# Substitutions at the interface of a minibinder with DotN

## Target and site

The target was DotN, a protein of a bacterial type IV secretion apparatus. The site comprised helices from the middle and C-terminal end of its chain, together with neighbouring loops.

Target sequence: MNVNQTMADNQQRCELKLIASPGSWRLYSARKIDERFKSYEQKIFQRDRYTCQFCGFQARLYQDIVNLDGDYTNNRLSNLVTACCFCAQCFFVESVGVGGYGGGTLIYLPELTQAELNSLCHVLFCAITNDTGYKSSAQNIYRSFKFRSQIVEEKFGEGTSDPAIFGQLMIDSGVNSEEIREKLFKNIRLLPSRAKFRKQIEKWAASALEEIAD

Starting binder, 66 residues: MKIDITYDDDDLIITVTDDDSDDSLTFVFSYDDDGRRYVILHYDNDDGDDTYLFYFKNAYRLRRIR

The two are predicted to dock like this:
Amino acid sequence: MNVNQTMADNQQRCELKLIASPGSWRLYSARKIDERFKSYEQKIFQRDRYTCQFCGFQARLYQDIVNLDGDYTNNRLSNLVTACCFCAQCFFVESVGVGGYGGGTLIYLPELTQAELNSLCHVLFCAITNDTGYKSSAQNIYRSFKFRSQIVEEKFGEGTSDPAIFGQLMIDSGVNSEEIREKLFKNIRLLPSRAKFRKQIEKWAASALEEIAD
Amino acid sequence: MKIDITYDDDDLIITVTDDDSDDSLTFVFSYDDDGRRYVILHYDNDDGDDTYLFYFKNAYRLRRIR
Repeated sequence: MNVNQTMADNQQRCELKLIASPGSWRLYSARKIDERFKSYEQKIFQRDRYTCQFCGFQARLYQDIVNLDGDYTNNRLSNLVTACCFCAQCFFVESVGVGGYGGGTLIYLPELTQAELNSLCHVLFCAITNDTGYKSSAQNIYRSFKFRSQIVEEKFGEGTSDPAIFGQLMIDSGVNSEEIREKLFKNIRLLPSRAKFRKQIEKWAASALEEIAD
Repeated sequence: MKIDITYDDDDLIITVTDDDSDDSLTFVFSYDDDGRRYVILHYDNDDGDDTYLFYFKNAYRLRRIR
């Protein structure tokens, strides 16, 4: 595809934002168990080459489909994109850690975008799980980020670094403006939970070890 | 711990420095010719340098390079 070096340059990153909204999780959950959607899902994964359209993580396992416009009644192919589980949960902040869905902690991190943090977390979790020579450094970085949850709680109150609590407070406050939501989530990131994604991380790490044998 | 972030054209460079030990861990996020994201990881400690290539291809594909 050398005639299309411009295609790589023109491949637009989807913007990843933290979203808390009433009702979206229910529609999203119902869609995931709908057998008719499963064949549709595979079409989207193949179109996207199983690559998260936010952070760039490619894997055949544990990828999700999210709606770009946030409207889960609009299931046109152009509105549906592949997202890794770290990025997908950002669309349902109020549901993170509830009923076994996802896992994470809200932190104050102005230095990285959400997608950049998610990309970095994939690298850190690989380093930790594969017991690399830099495992301790990766653990220290992750712990340092997690400690920044205290800044969120200092600003918004005790317990507000729990995404489900924070997200529900946003919903309950009646915030209807995307502009106001963006201001409230400014510099706040959802740090994926290593413990809650342990199964996925271990599966991804096992695949990498098989390929390293070359 | 200090985190320094630099953007160089299409590359995102994250350097994490331990104030006490002068150890550093640098992540260079880039794209290959096929438009796939990869990360070069440089770990510089007192005992030497280690370099790893993390492919965002097929899960957690990690390759040591030197």

Nothing was measured experimentally: all structures were computed, and each effect was judged from the predicted interface. Each mutant was built on and compared with the best design up to that point, termed the template. Substitutions always refer to the binder.

## The binder's strands and connecting loops

The mutant p.Phe27Tyr/p.Asn58Leu/p.Tyr60Phe was predicted to be damaging. In the template, Phe27 lay against target Leu120, Val123, Leu124 and Ile141, while binder Asn58 and Tyr60 hydrogen-bonded to target Gln58 and His122, respectively. Adding a hydroxyl at an apolar patch or removing one beside the histidine could have been costly, but the mutant could not be placed reliably.

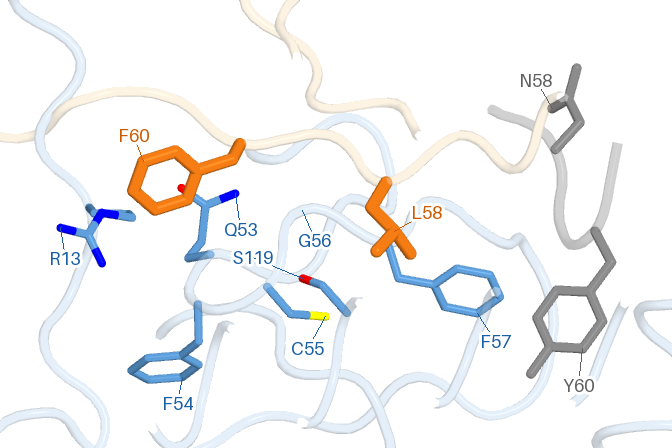
Substitutions p.Tyr60Phe/p.Asn58Leu laid onto the template's pose, with old side chains gray, new ones orange and target residues, including Cys55, Gly56 and Phe57, blue. These views use one predicted model apiece and draw its polar contacts as dashes; a bond that most other predictions lack is treated as absent in the text.

With p.Arg36Gly/p.Tyr52Ile/p.Phe54Tyr, predicted affinity was essentially unchanged, and the template was kept. Gly36 removed a positive charge near target Arg49, whereas on strand 5 Ile52 only grazed target Tyr134 and Tyr54 gave up packing against target Val123 and Cys126. A gain and a loss may have cancelled.

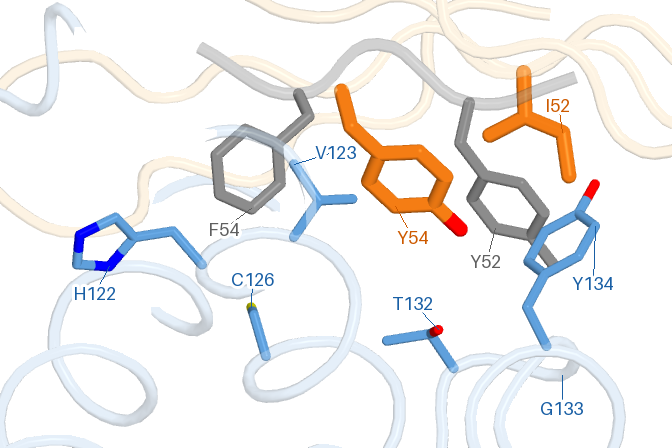
Substitutions p.Phe54Tyr/p.Tyr52Ile with target Val123, Cys126 and Tyr134.

The predicted effect of p.Asp4Thr/p.Arg36Asn was positive, and this mutant became the template. Binder position 4 had no stable contact before or after. On strand 4, neutral Asn36 lightly brushed target Arg49 in place of a like-charged arginine. Relief of repulsion was a plausible cause, although neither substitution was tested alone.

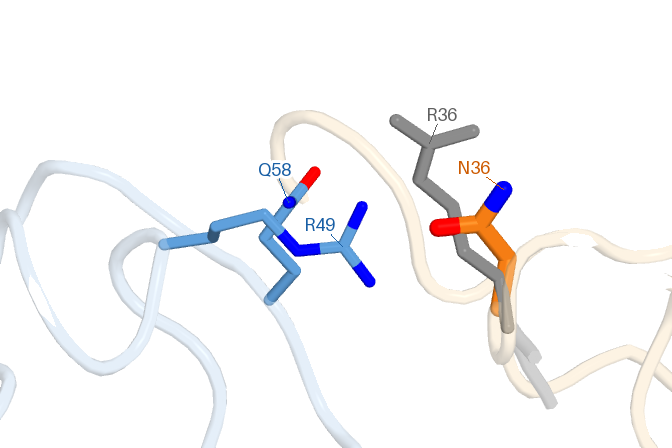
Substitution p.Arg36Asn with target Arg49 and Gln58.

For p.Asp44Ile/p.Ala59Gly/p.Leu62Glu, predicted affinity rose sharply, and all three substitutions were carried forward. On strand 6, Glu62 exchanged leucine's contact with target Cys126 for a hydrogen bond to target Tyr134. Binder Gly59 lost contact with target Trp204 but kept its backbone bond to Gln58, and its flexibility may have helped binder Asn58 reach the backbone of target Arg60. Binder position 44 remained outside the interface. The individual contributions could not be separated.

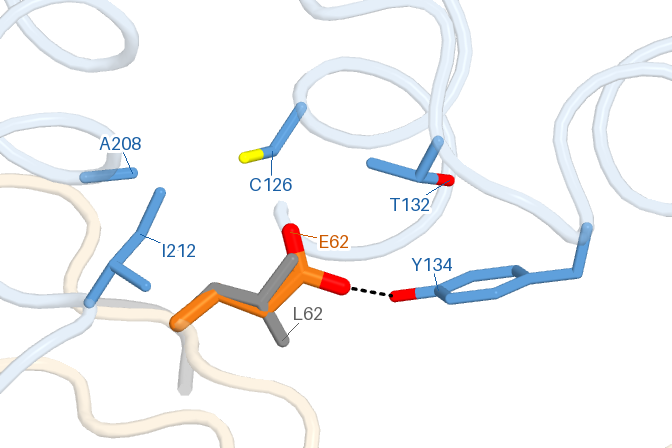
Substitution p.Leu62Glu with target Cys126, Thr132 and Tyr134.

## Strand 5 and the target loop around Phe57

The combination p.Tyr7Val/p.Leu25Arg/p.Phe56Leu was predicted to be severely damaging. In the template, Tyr7 hydrogen-bonded to target Glu116, Leu25 rested on target Tyr134, and Phe56 sat among target Phe57, Ser119, His122 and Val123. Two aromatic rings were removed and an apolar contact became charged, but without a dependable modelled complex the cause remained open.

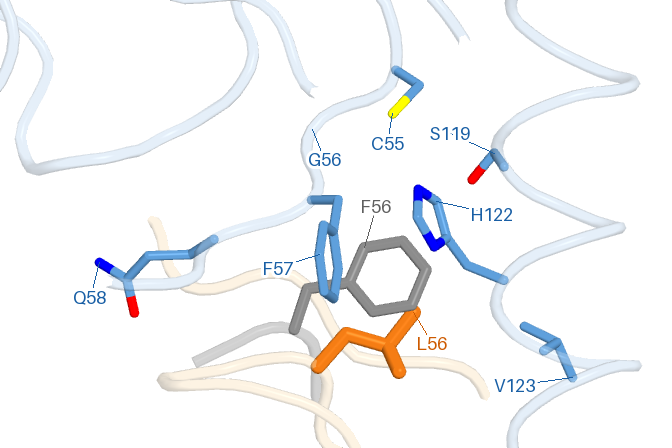
Substitution p.Phe56Leu with target Phe57, Ser119, His122 and Val123.

Predicted affinity for p.Asp34Gln/p.Phe56Leu/p.Arg63Tyr fell steeply. Binder Leu56 still met target Phe57 and Ser119 but no longer reached His122 or Val123, suggesting that it underfilled the ring's space. Binder Gln34 preserved a backbone hydrogen bond to target Arg49, while Tyr63 lost the arginine's marginal contact with the target's C-terminal tail.

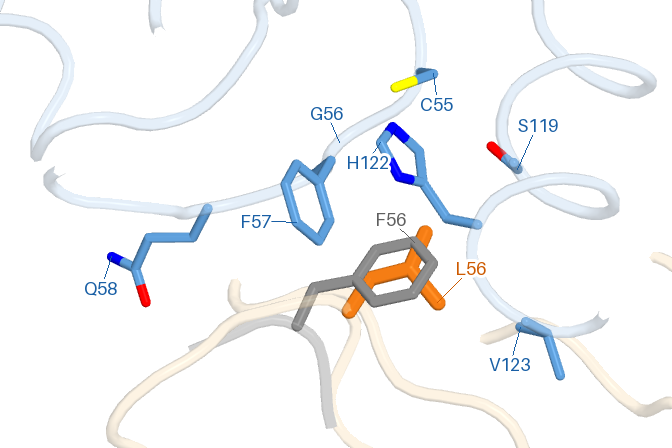
Substitution p.Phe56Leu with target Phe57, Gln58, Ser119 and His122.

The pair p.Phe56Leu/p.Lys57Arg had a strongly negative predicted effect. In the binder's loop, Arg57 gained a salt bridge to target Glu211, but Asn58 lost hydrogen bonds to target Gln58 and Arg60. Binder Leu56 touched target Phe57 and Val123 and again missed His122. Its presence in three poor mutants implicated the leucine, though it was never introduced alone.

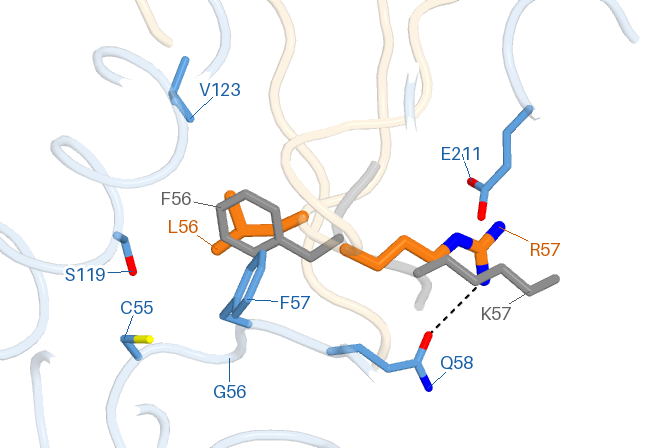
Substitutions p.Phe56Leu/p.Lys57Arg with target Phe57, Gln58, Val123 and Glu211.

## The target's helices and adjoining loops

The mutant p.Phe27Arg/p.Tyr43Phe/p.Tyr60Arg was predicted to be highly damaging. No reliable binding mode emerged. Binder Phe27 had occupied the apolar patch around target Leu120, and Tyr60 a pocket lined by target Phe57, His122, Cys126, Trp204 and Ala205, so both arginines probably faced surroundings ill suited to charge. The change at binder position 43, beside target Gly133 and Tyr134, was chemically milder.

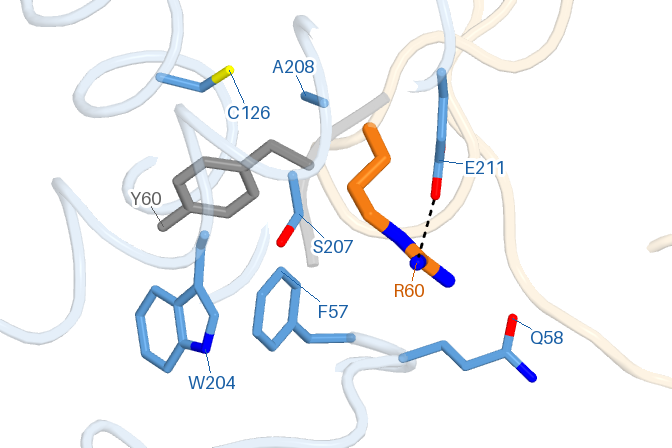
Substitution p.Tyr60Arg with target Phe57, Cys126 and Trp204.

With p.Met1Ile/p.Tyr60Asp, predicted affinity fell markedly, and the binder's placement was again uncertain. Binder Met1 had lain against target Ile141 and Ser144, and isoleucine at least preserved its apolar character. The likelier cause was Asp60, short and charged where a ring had spanned the pocket.

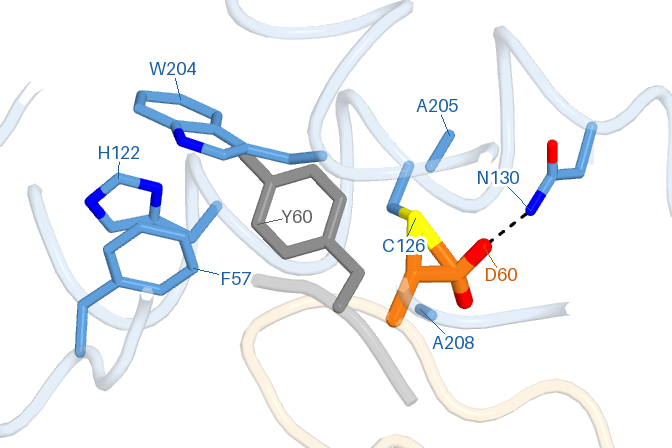
Substitution p.Tyr60Asp with target Phe57, His122 and Trp204.

The pair p.Tyr43Met/p.Leu53Glu was predicted to be advantageous and entered the template. On strand 4, Met43 retained the tyrosine's contacts with target Gly133 and Tyr134, while binder position 53 made no lasting contact as either residue. Elsewhere, contacts were both lost and gained, the gains including binder Tyr52 with target Gly133 and binder Arg61 with target Ala208. These small shifts did not clearly explain the improvement.

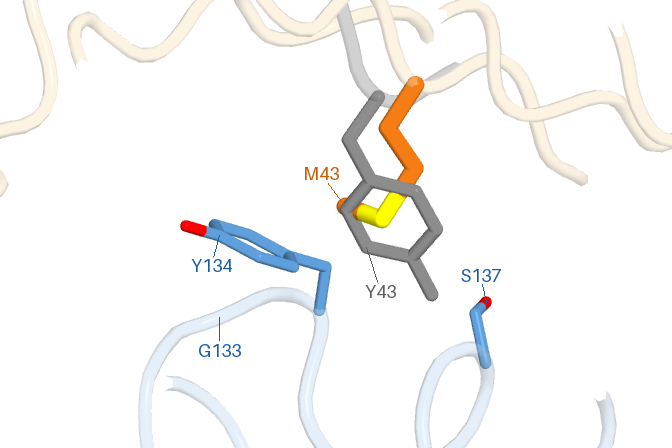
Substitution p.Tyr43Met with target Gly133, Tyr134 and Ser137.

The predicted effect of p.Ile5Ser/p.Tyr31Phe/p.Phe56Ile was strongly negative. On strand 1, Ser5 traded packing against target Glu111 and Leu112 for hydrogen bonds to Glu116 and the Glu111 backbone. Binder Phe31, lacking a hydroxyl, lost its hold on target Arg13. Binder Ile56 retained only target Phe57 and, like leucine, missed His122. Any of these changes could have contributed.

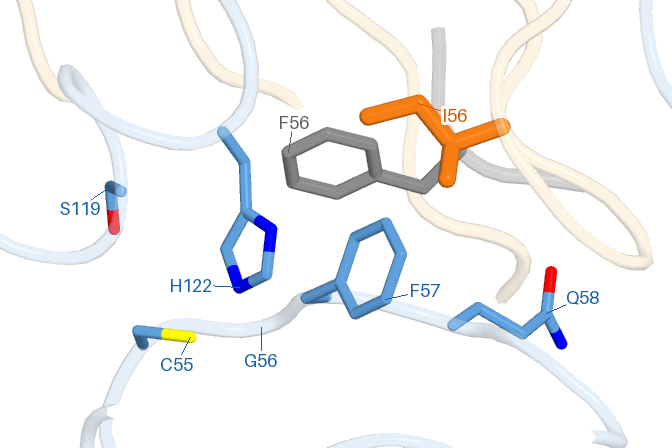
Substitution p.Phe56Ile with target Gly56, Phe57, Gln58 and His122.

## Strand 6 and the target's C-terminal region

For p.Tyr38Glu/p.Tyr60Phe, predicted affinity fell sharply. Binder position 38 had no stable contact in either form. The binder shifted, however, and its Phe60 lay against target Tyr50 and Arg60, outside the former pocket. This suggested that the tyrosine's hydrogen bond to target His122 had helped to locate the ring.

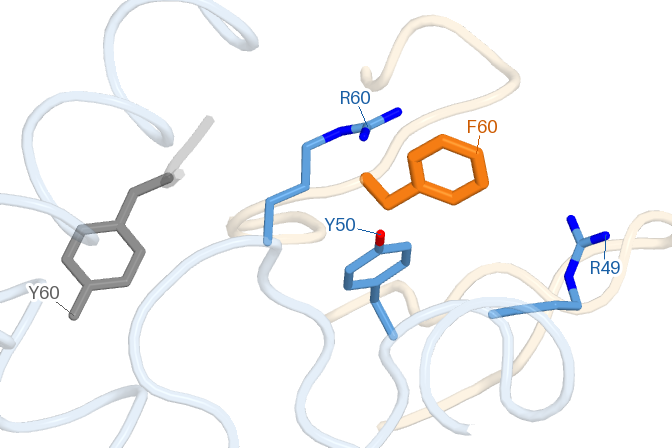
Substitution p.Tyr60Phe, with the template laid onto the mutant's pose, beside target Arg49, Tyr50 and Arg60.

The mutant p.Leu12Met/p.Phe29Lys/p.Arg61Gln was predicted to be severely damaging and yielded no trustworthy complex. Binder Leu12 and Arg61 had contacted target Glu116 and Ala208, respectively, while Phe29, on strand 3, had covered target Ser119, Leu120 and Val123. Placing a lysine on that largely apolar surface was a plausible but unproven cause.

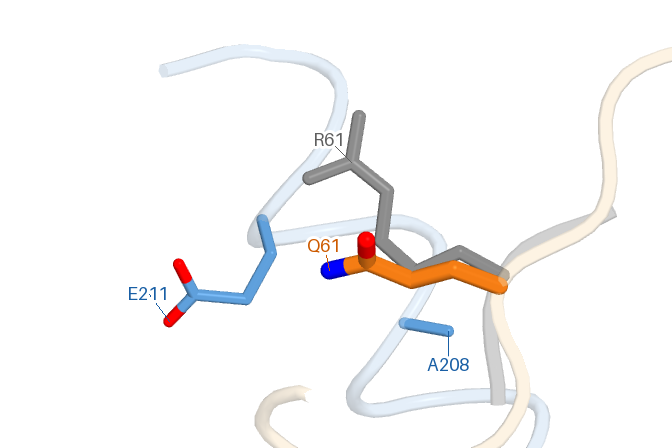
Substitution p.Arg61Gln with target Ala208 and Glu211.

Introducing p.Asp9Gly/p.Tyr60Phe/p.Arg61Lys had a large negative predicted effect. The binder moved, leaving neither Phe60 nor Lys61 in stable contact, so both the pocket and the packing of position 61 against target Ala208 were given up. Position 9, in a binder loop, stayed outside the interface.

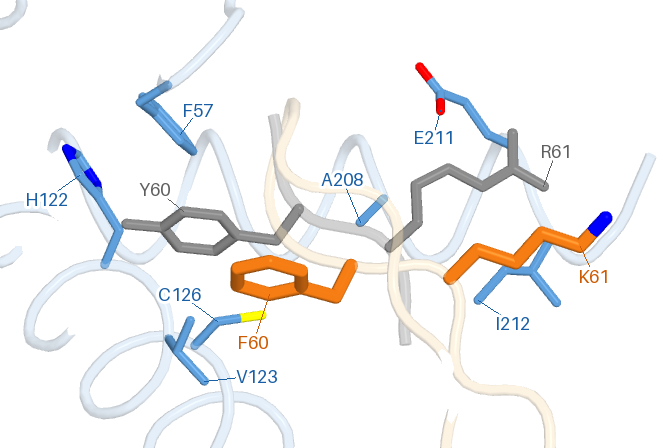
Substitutions p.Tyr60Phe/p.Arg61Lys with target His122, Cys126 and Ala208.

Predicted affinity for p.Asp50Pro/p.Tyr60Phe/p.Arg61Lys fell steeply. In a displaced binder, Phe60 met target Val123 and Cys126 without bonding to His122, and a salt bridge from binder Lys61 to target Glu211 did not compensate. Binder Pro50, like the aspartate, made no persistent contact, although proline may have disturbed strand 5.

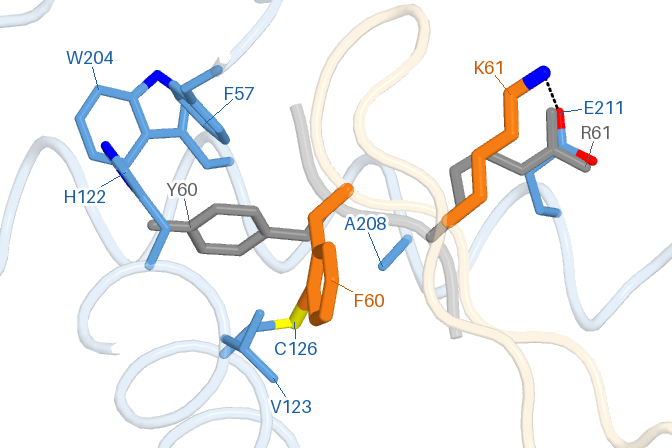
Substitutions p.Tyr60Phe/p.Arg61Lys with target Val123, Cys126 and Glu211.

The pair p.Asp9Gly/p.Arg61Lys was predicted to be highly damaging. Binder Gly9 had no stable contact, and Lys61 kept the contact with target Ala208 while adding Glu211, so the interface offered no clear explanation. Because binder Tyr60 was intact here, the two preceding losses could not be assigned solely to its replacement.

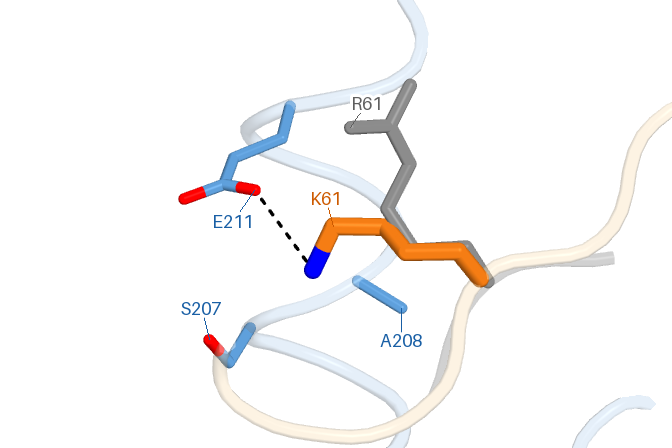
Substitution p.Arg61Lys with target Ser207, Ala208 and Glu211.

## The interface as a whole

The best design carried p.Asp4Thr/p.Arg36Asn/p.Tyr43Met/p.Asp44Ile/p.Leu53Glu/p.Ala59Gly/p.Leu62Glu. Its interface was modelled with confidence, and its predicted affinity was far above that of the starting binder.

Final sequence: MKITITYDDDDLIITVTDDDSDDSLTFVFSYDDDGNRYVILHMINDDGDDTYEFYFKNGYRERRIR

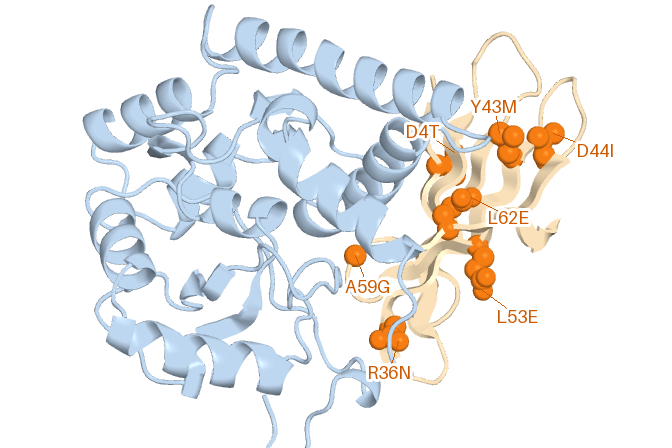
The final complex, with the target pale blue, the binder pale orange and side chains that differ from the start as orange spheres.

The predictions favored an aromatic core. Binder Phe27 and Phe29 covered the apolar helix face around target Leu120 and Val123, binder Phe56 reached target Phe57 and His122, and binder Tyr60 filled the pocket beside target Trp204 while hydrogen-bonding to His122. Backbone bonds from binder Asn58 and Gly59 to target Gln58 accompanied this core.

At the margins, the favored combinations placed a neutral residue at binder position 36 near target Arg49, glycine at 59, and methionine at 43 and glutamate at 62 beside target Tyr134. The predictions disfavored charge at binder positions 27, 29 and 60, aliphatic residues at 56, loss of the hydroxyl at 60, and p.Asp9Gly/p.Arg61Lys. New salt bridges to target Glu211 did not offset a disturbed core. Since every mutant combined several substitutions, each single-position preference remained an inference.